User: How can a small helical binder fit a site that mixes greasy side chains, charged groups and exposed backbone? The target is 1-acyl-sn-glycerol-3-phosphate acyltransferase from Actinomyces.

Target sequence: MTPFYRFASRGAIIPFLKAVSRQHVTGTENIPPSGGFVAVANHLSDLDSLTAMRALVDVDVPAYSLAKSSLFEIPLLGRVFKAGGQIPVYRDTAQAGNALVEAERRLRAGDVVMVFPEGTLSRDPLQWPMTGKTGAARLAMATGVPVLPMGQWGAQDIIDSFGGGFHPFPRKDVRVVIGEPLDLSRFGSDTTDRDAVREATAEIMRAITALVEQLRGLKAPRPYDMRYDGDPGKGKRGVRRPDPAPGAQDGGTA

Starting binder, 64 residues: SEAEENMRENMEDLREAARNLIQALRDFIASFRTGGVPQKLQEFINAIGRYIGATNRAIFGVVI

Predicted complex (target, then binder):
Amino acid sequence: MTPFYRFASRGAIIPFLKAVSRQHVTGTENIPPSGGFVAVANHLSDLDSLTAMRALVDVDVPAYSLAKSSLFEIPLLGRVFKAGGQIPVYRDTAQAGNALVEAERRLRAGDVVMVFPEGTLSRDPLQWPMTGKTGAARLAMATGVPVLPMGQWGAQDIIDSFGGGFHPFPRKDVRVVIGEPLDLSRFGSDTTDRDAVREATAEIMRAITALVEQLRGLKAPRPYDMRYDGDPGKGKRGVRRPDPAPGAQDGGTA
Amino acid sequence: SEAEENMRENMEDLREAARNLIQALRDFIASFRTGGVPQKLQEFINAIGRYIGATNRAIFGVVI
């Protein structure tokens, strides 16, 4: 952890989080003792990227995110991001593939990369994890590093990103649970194998969902799927459609 | 690409949140003359939260 990363996180961000929340973390014994890993979490609030990263930083495990490369070009601020070790992502399609290469390099060097597989805030009407994007699975398959699943609950009561506003006081409880590392080696290392990547992604999302079930004391429904259930748009949660009939959907794929 | 569009949207959201924060501050200050202070204070608090959220998305919200 660089001195700058330590100062920014423990000198500014964590004091802010302590002012607005009471954070409860369990499962820190599951964190791999050495080597790189992909940390993955559900995403309910624009605040929970900070609360998820804090859970690792509080036990001296710095996690790094992918950040837009243009942020690195801003004078002074770009030096801050470089000193903090953030991973630049370039804006065009060819350079987006280069972002995964850099993340893979960092993982092989023993760094921790944080990913929110849902790719956006969950659209599930009851705040369950929805279906995930494939990037975390592809990083883990390409590098052979474990995936550390994390579940979190409560940050949405502080920043309600779906129109409920900002509620810094009184302090709210935020709960984070860290699950056992996933070894995705059974899915192979071929990240162009769509079926393997999809199955690995589903395993990641099942692990996150099980942690959220643990936090909520409830059984999750099937994951909300924007392709099947619909994309409700920015700032809105969706409505879950009835499940498709078993077997009847095989011939109607599309 | 989906990742490229997501990054552009996050940056546009941050710019919009910054403009809205400035306007909400101006509206709150003006409310001491025009009335509606508690409502304008709440709107300003909410604009702060949206700015924090947009900043976090710009930093951490790259889709892969």

Reply: It has to cover the nonpolar surface while finding partners for polar groups that lose their water. This binder brings two helices and a short tail. All structures and outcomes here are model predictions, untested by experiment. Each trial is compared with the parent, the best design so far.

User: What comes of the binder replacements N to D at position 46 and V to A at position 63?

Reply: A predicted loss. Binder residue 46, in the second helix, gives up its hydrogen bond to the backbone of target F166, and binder I45 also leaves F166. In the tail, A63 still meets target G119 and K133 and adds a backbone hydrogen bond to R91. Neither replacement can be blamed separately.

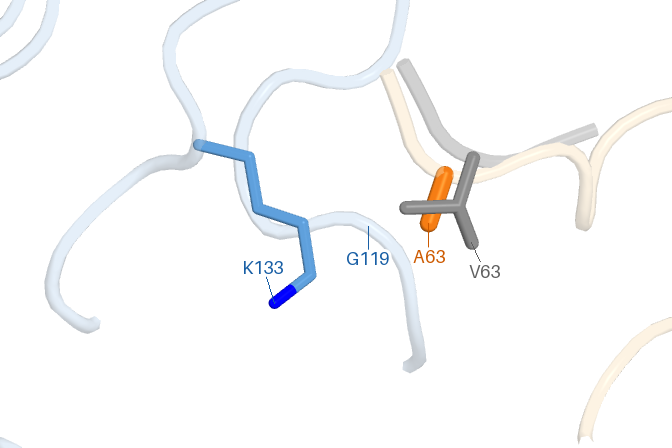
V to A at position 63 by target G119 and K133, with the old side chain gray, the new one orange and target residues blue. Only one of the repeated predictions is pictured each time, with dashes for its possible hydrogen bonds; only those that persist from model to model count as bonds in the text.

User: And N to D at position 46 with A to V at position 58?

Reply: This pair is predicted to bind more tightly and becomes the parent. Binder D46 keeps the bond to F166, while V58, in the same helix, grazes target F81 as well as L71. The backbones of binder I59 and V63 gain hydrogen bonds to target Q86 and R91, although binder E4 approaches the like-charged target D92. The credit belongs to the pair.

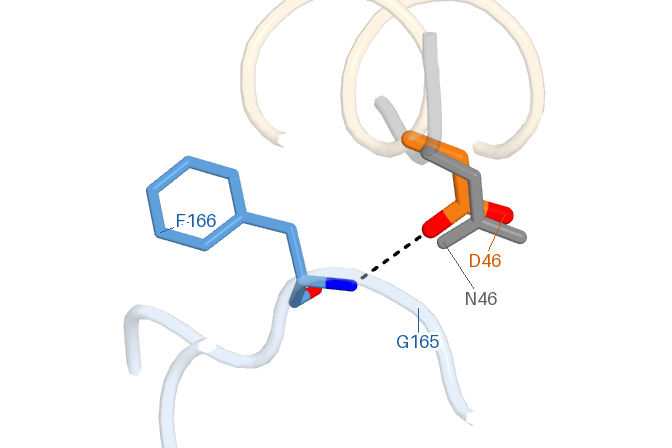
N to D at position 46, with target G165 and F166.

User: What about A to L at position 3 and V to D at position 58?

Reply: A large predicted loss, with no reliable placement of the binder. In the parent, first-helix A3 rests against target R91, and V58 lies near L71 and F81. A carboxylate beside those greasy residues could be costly, but the bulkier leucine may also contribute.

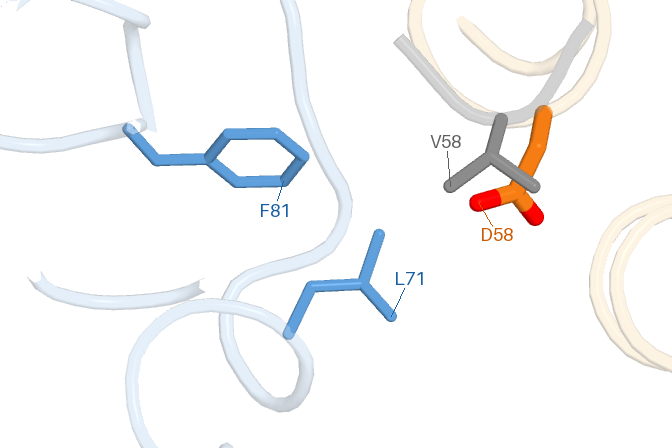
V to D at position 58, laid onto the parent's pose near target L71 and F81.

User: What does V to A at position 63 do alone?

Reply: It is predicted to be deleterious. Alanine retains the contacts with target G119 and K133 and the backbone bond to R91. It may fill the space less fully, but the contacts themselves don't explain the loss.

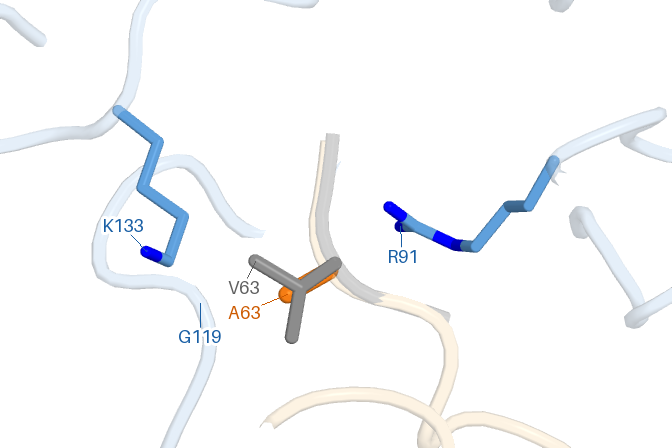
V to A at position 63, with target R91, G119 and K133.

User: How about I to M at position 64, the binder's tip?

Reply: The modelled interaction gets much weaker. Isoleucine nestles among target L66, L100, V115 and G135, and its backbone hydrogen-bonds to G135 and R138. Methionine keeps L100 and the G135 bond and reaches V89, but loses the rest. The bonds to target F166 and Q86 also go. This pocket seems to suit a compact, branched side chain better than a long, flexible one.

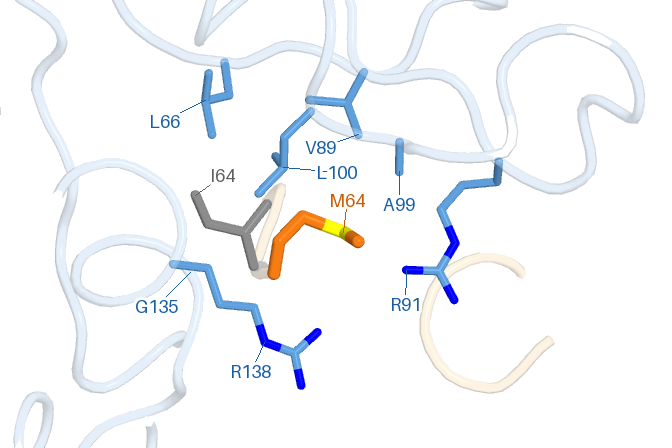
I to M at position 64, among target residues including L66, V89, L100, G135 and R138.

User: And M to D at position 7?

Reply: A predicted gain, giving a new parent. In the first helix, methionine lies against target K68 and L71. Aspartate gives up L71, stays against K68 and forms a salt bridge with R91. A negative charge plausibly suits these positive neighbors better.

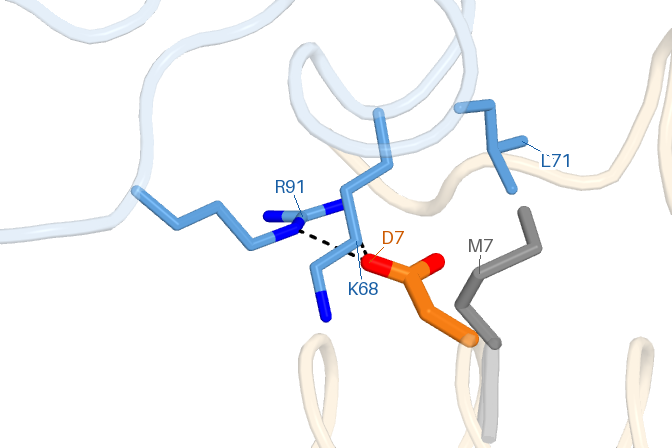
M to D at position 7, with target K68, L71 and R91.

User: What follows from E to R at position 12, P to A at position 38 and V to L at position 63?

Reply: This is expected to be a much weaker binder. Helix positions 12 and 38 have no lasting target contact before or after. L63 keeps target G119 but loses K133 and the backbone bond to R91, while binder E9 gains a salt bridge with target K234. Leucine may fit poorly, though the other replacements could affect the helices.

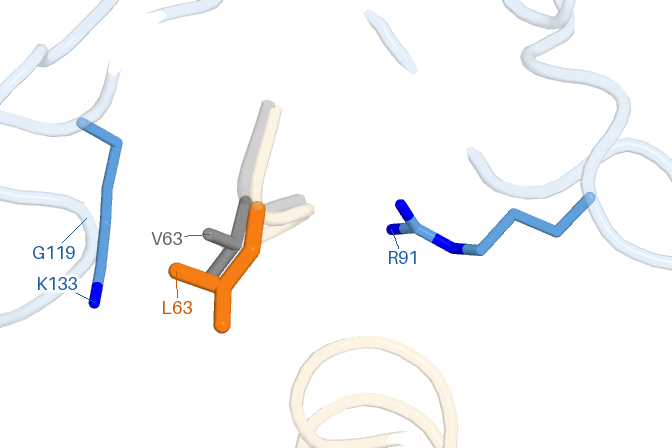
V to L at position 63, with target R91, G119 and K133.

User: With D7 in place, how does V to A at position 63 fare?

Reply: It is predicted to bind more weakly. Its own contacts persist, but binder E2 loses its salt bridge with target K133, and I59 its backbone bond to target S65. The smaller side chain may loosen the surrounding fit.

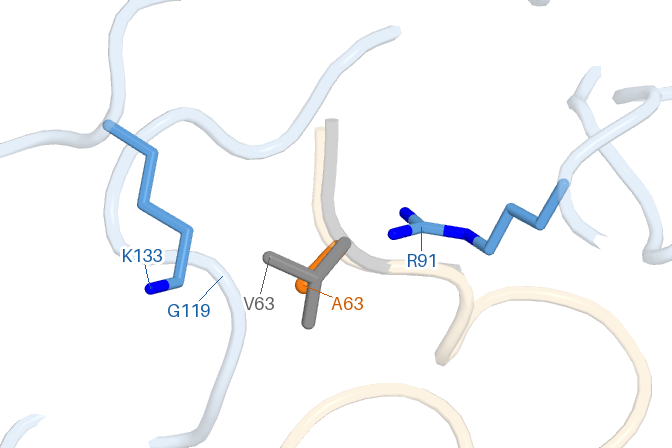
V to A at position 63, beside target R91, G119 and K133.

User: Suppose we combine D to Q at position 7, G to Y at position 49 and I to L at position 64?

Reply: The predicted loss is large, and the binding arrangement is too uncertain to interpret. Glutamine removes the charge that pairs with target R91, tyrosine adds bulk on the second helix near target I159 and F166, and leucine reshapes the tip. Any of these could be responsible.

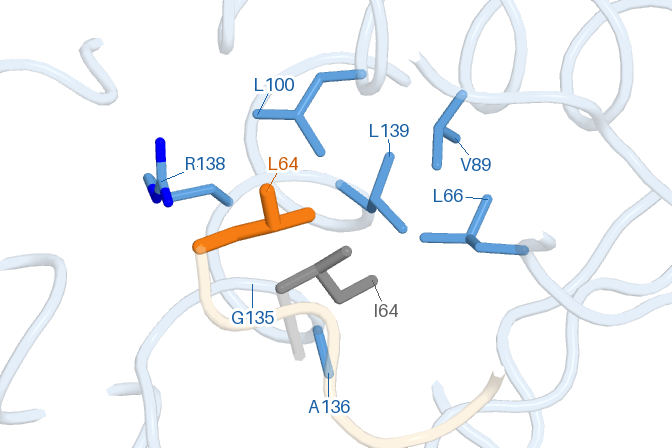
I to L at position 64, among target residues including L66, V89, L100 and G135.

User: What about V to E at position 62?

Reply: It is predicted to be strongly deleterious. This tail valine sits against target L66, A67 and V89. Glutamate loses A67 but forms a salt bridge with R91. Binder D7 trades close packing with K68 for a salt bridge, and the bonds to target F166 and S65 disappear. The new charge pairs apparently cannot repay placing a carboxylate on a nonpolar patch.

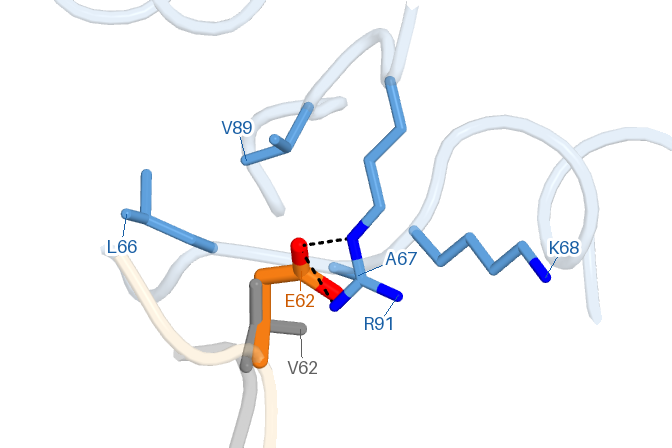
V to E at position 62, with target L66, A67, K68, V89 and R91.

User: And Q to F at position 42 with N to S at position 56?

Reply: The modelled interaction gets weaker. Both are in the second helix. Q42 brushes target F166, whereas phenylalanine finds no stable partner. S56 keeps the hydrogen bond to the backbone of target D46 and leans on that residue, but leaves L50. Binder I64 gains V89, while M11 loses L71 and I52 loses F166. Reduced nonpolar contact may explain the result.

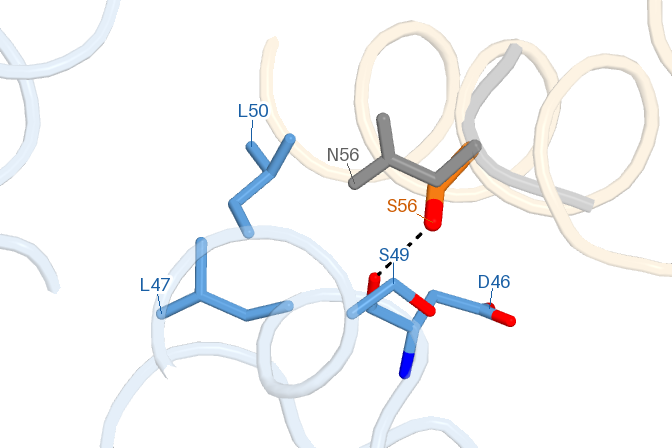
N to S at position 56, with target D46, L47, S49 and L50.

User: What does R to H at position 57 do?

Reply: It brings a large predicted loss. From the second helix, arginine lies against target D46 and forms a salt bridge with it. Histidine, shorter and mostly uncharged, only skims D46, L121 and K234. Other contacts shift too, with binder D46 and I52 leaving F166. The missing charge pair is a likely cause.

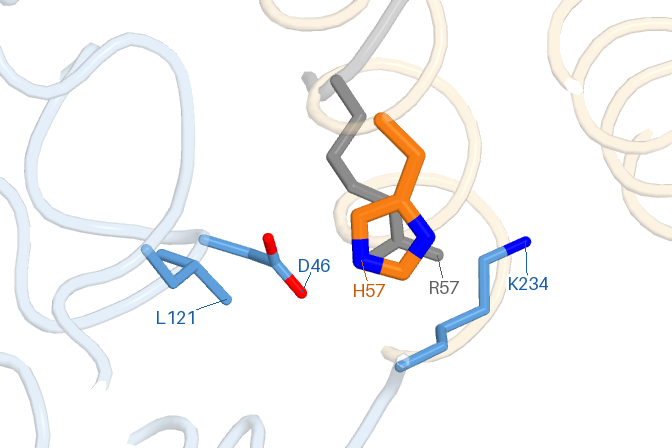
R to H at position 57, with target D46, L121 and K234.

User: How about N to Q at position 6, Q to E at position 39 and V to A at position 63?

Reply: This is expected to be a stronger binder, and it becomes the parent. In the first helix, Q6 hydrogen-bonds to the backbone of target G119, where the shorter asparagine has no steady partner. Position 39, in the second helix, stays off the interface. A63 keeps valine's contacts, and binder E2 loses K133. Since alanine alone is a predicted loss in earlier parents, Q6 may be compensating, but no trial isolates it.

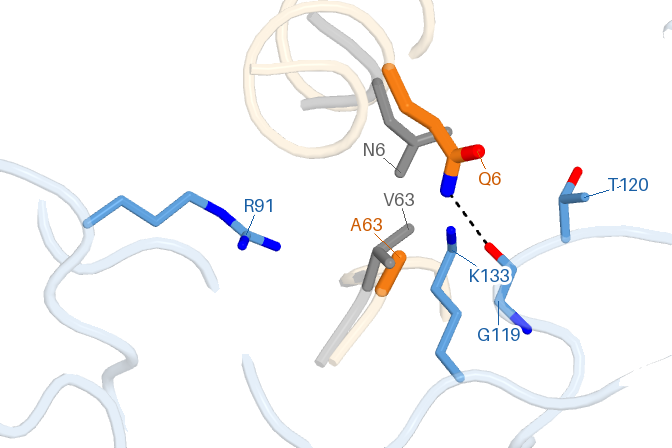
V to A at position 63 and N to Q at position 6, with target R91, G119, T120 and K133.

User: And R to E at position 50?

Reply: The binder is predicted to bind far more weakly. Neither side chain at this second-helix position steadily touches the target, so direct contacts offer no explanation. Binder Q6 loses G119, and binder D46 and I52 lose F166, although D7 gains a salt bridge with K68. The charge reversal may disturb the helix or its placement.

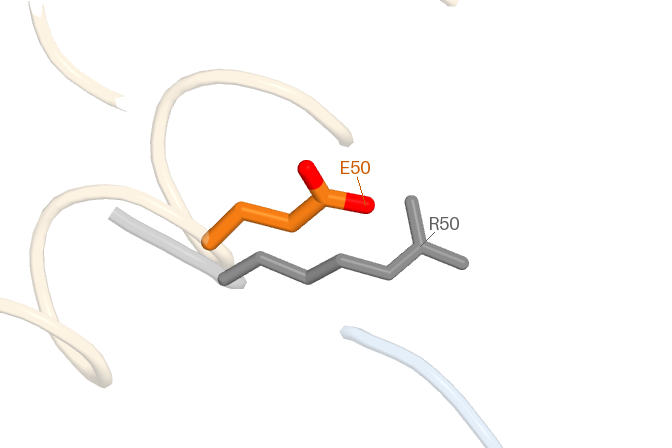
R to E at position 50, with no target residue close enough to draw.

User: What of A to R at position 3, I to T at position 48 and N to M at position 56?

Reply: Together they are predicted to be deleterious. Where alanine only grazes target R91, R3 presses a like charge against it. T48, in the second helix, still meets F166 but is less greasy. M56 touches target D46 and L50 without asparagine's hydrogen bond. The bonds to G119 and F166 also go, and the blame cannot be divided.

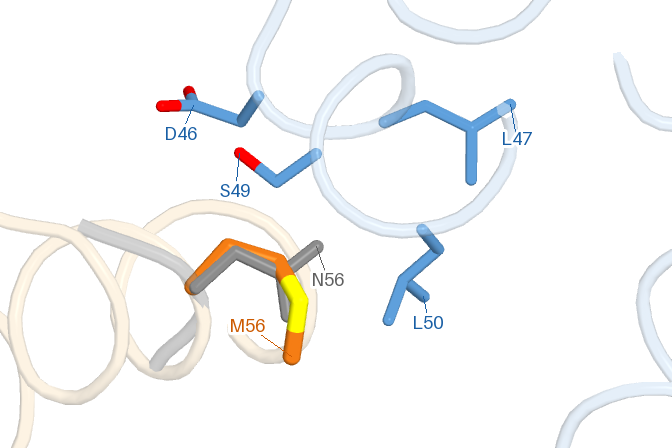
N to M at position 56, with target D46, L47, S49 and L50.

User: And M to Q at position 11 with G to S at position 49?

Reply: A predicted loss, with the binder in a different pose. First-helix residue 11 trades a light touch on target L71 for faint contacts with K68, D92 and T93. Binder residue 49 leaves target I159 and F166, hydrogen-bonds to target D46 and S49, and meets L50. These bonds belong to the altered pose, so they don't simply add to the parent's interface.

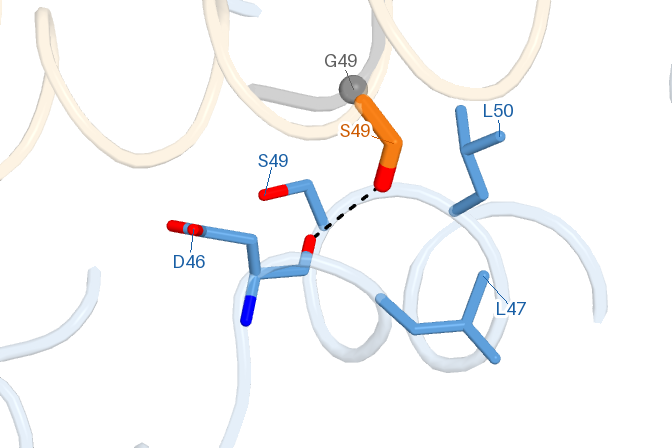
G to S at position 49, with the old binder laid onto the new pose near target D46, L47, S49 and L50.

User: Which design is best overall, and what does this target want?

Reply: The best carries Q6, D7, E39, D46, V58 and A63. It is predicted to bind far more tightly than the start, with a confidently modelled interface.

Final binder: SEAEEQDRENMEDLREAARNLIQALRDFIASFRTGGVPEKLQEFIDAIGRYIGATNRVIFGVAI

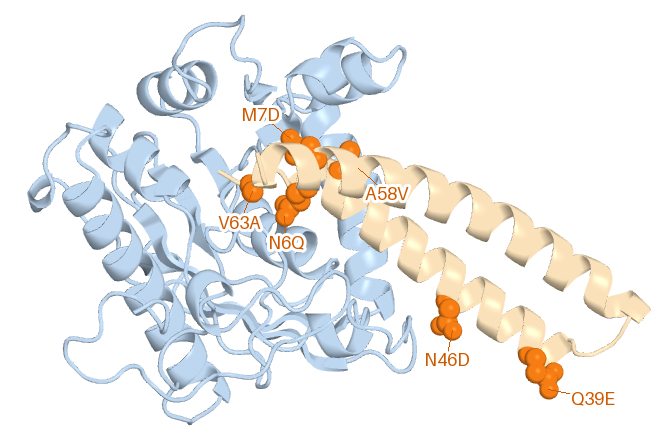
The final complex, with the target pale blue, the binder pale orange and side chains that differ from the start as orange spheres.

The predictions favor a nonpolar tail, with valine at binder position 62 against target L66, A67 and V89, and isoleucine at 64 in the pocket by L100 and V115. Position 63 prefers valine in single replacements, though alanine is tolerated alongside Q6 and E39.

Along the second helix, binder I45, I48 and I52 cover target F166, I59 meets F81, and F60 meets L50 and M53, although none is varied alone. The favored polar contacts are binder D7 with target R91 and binder R57 with target D46, accompanied by hydrogen bonds from binder Q6, D46 and N56 to the target's backbone.

The predictions argue against methionine at binder position 64, histidine at 57, and glutamate at 62 or 50. Less certainly, they disfavor aspartate at 58, leucine at 63 and arginine at 3.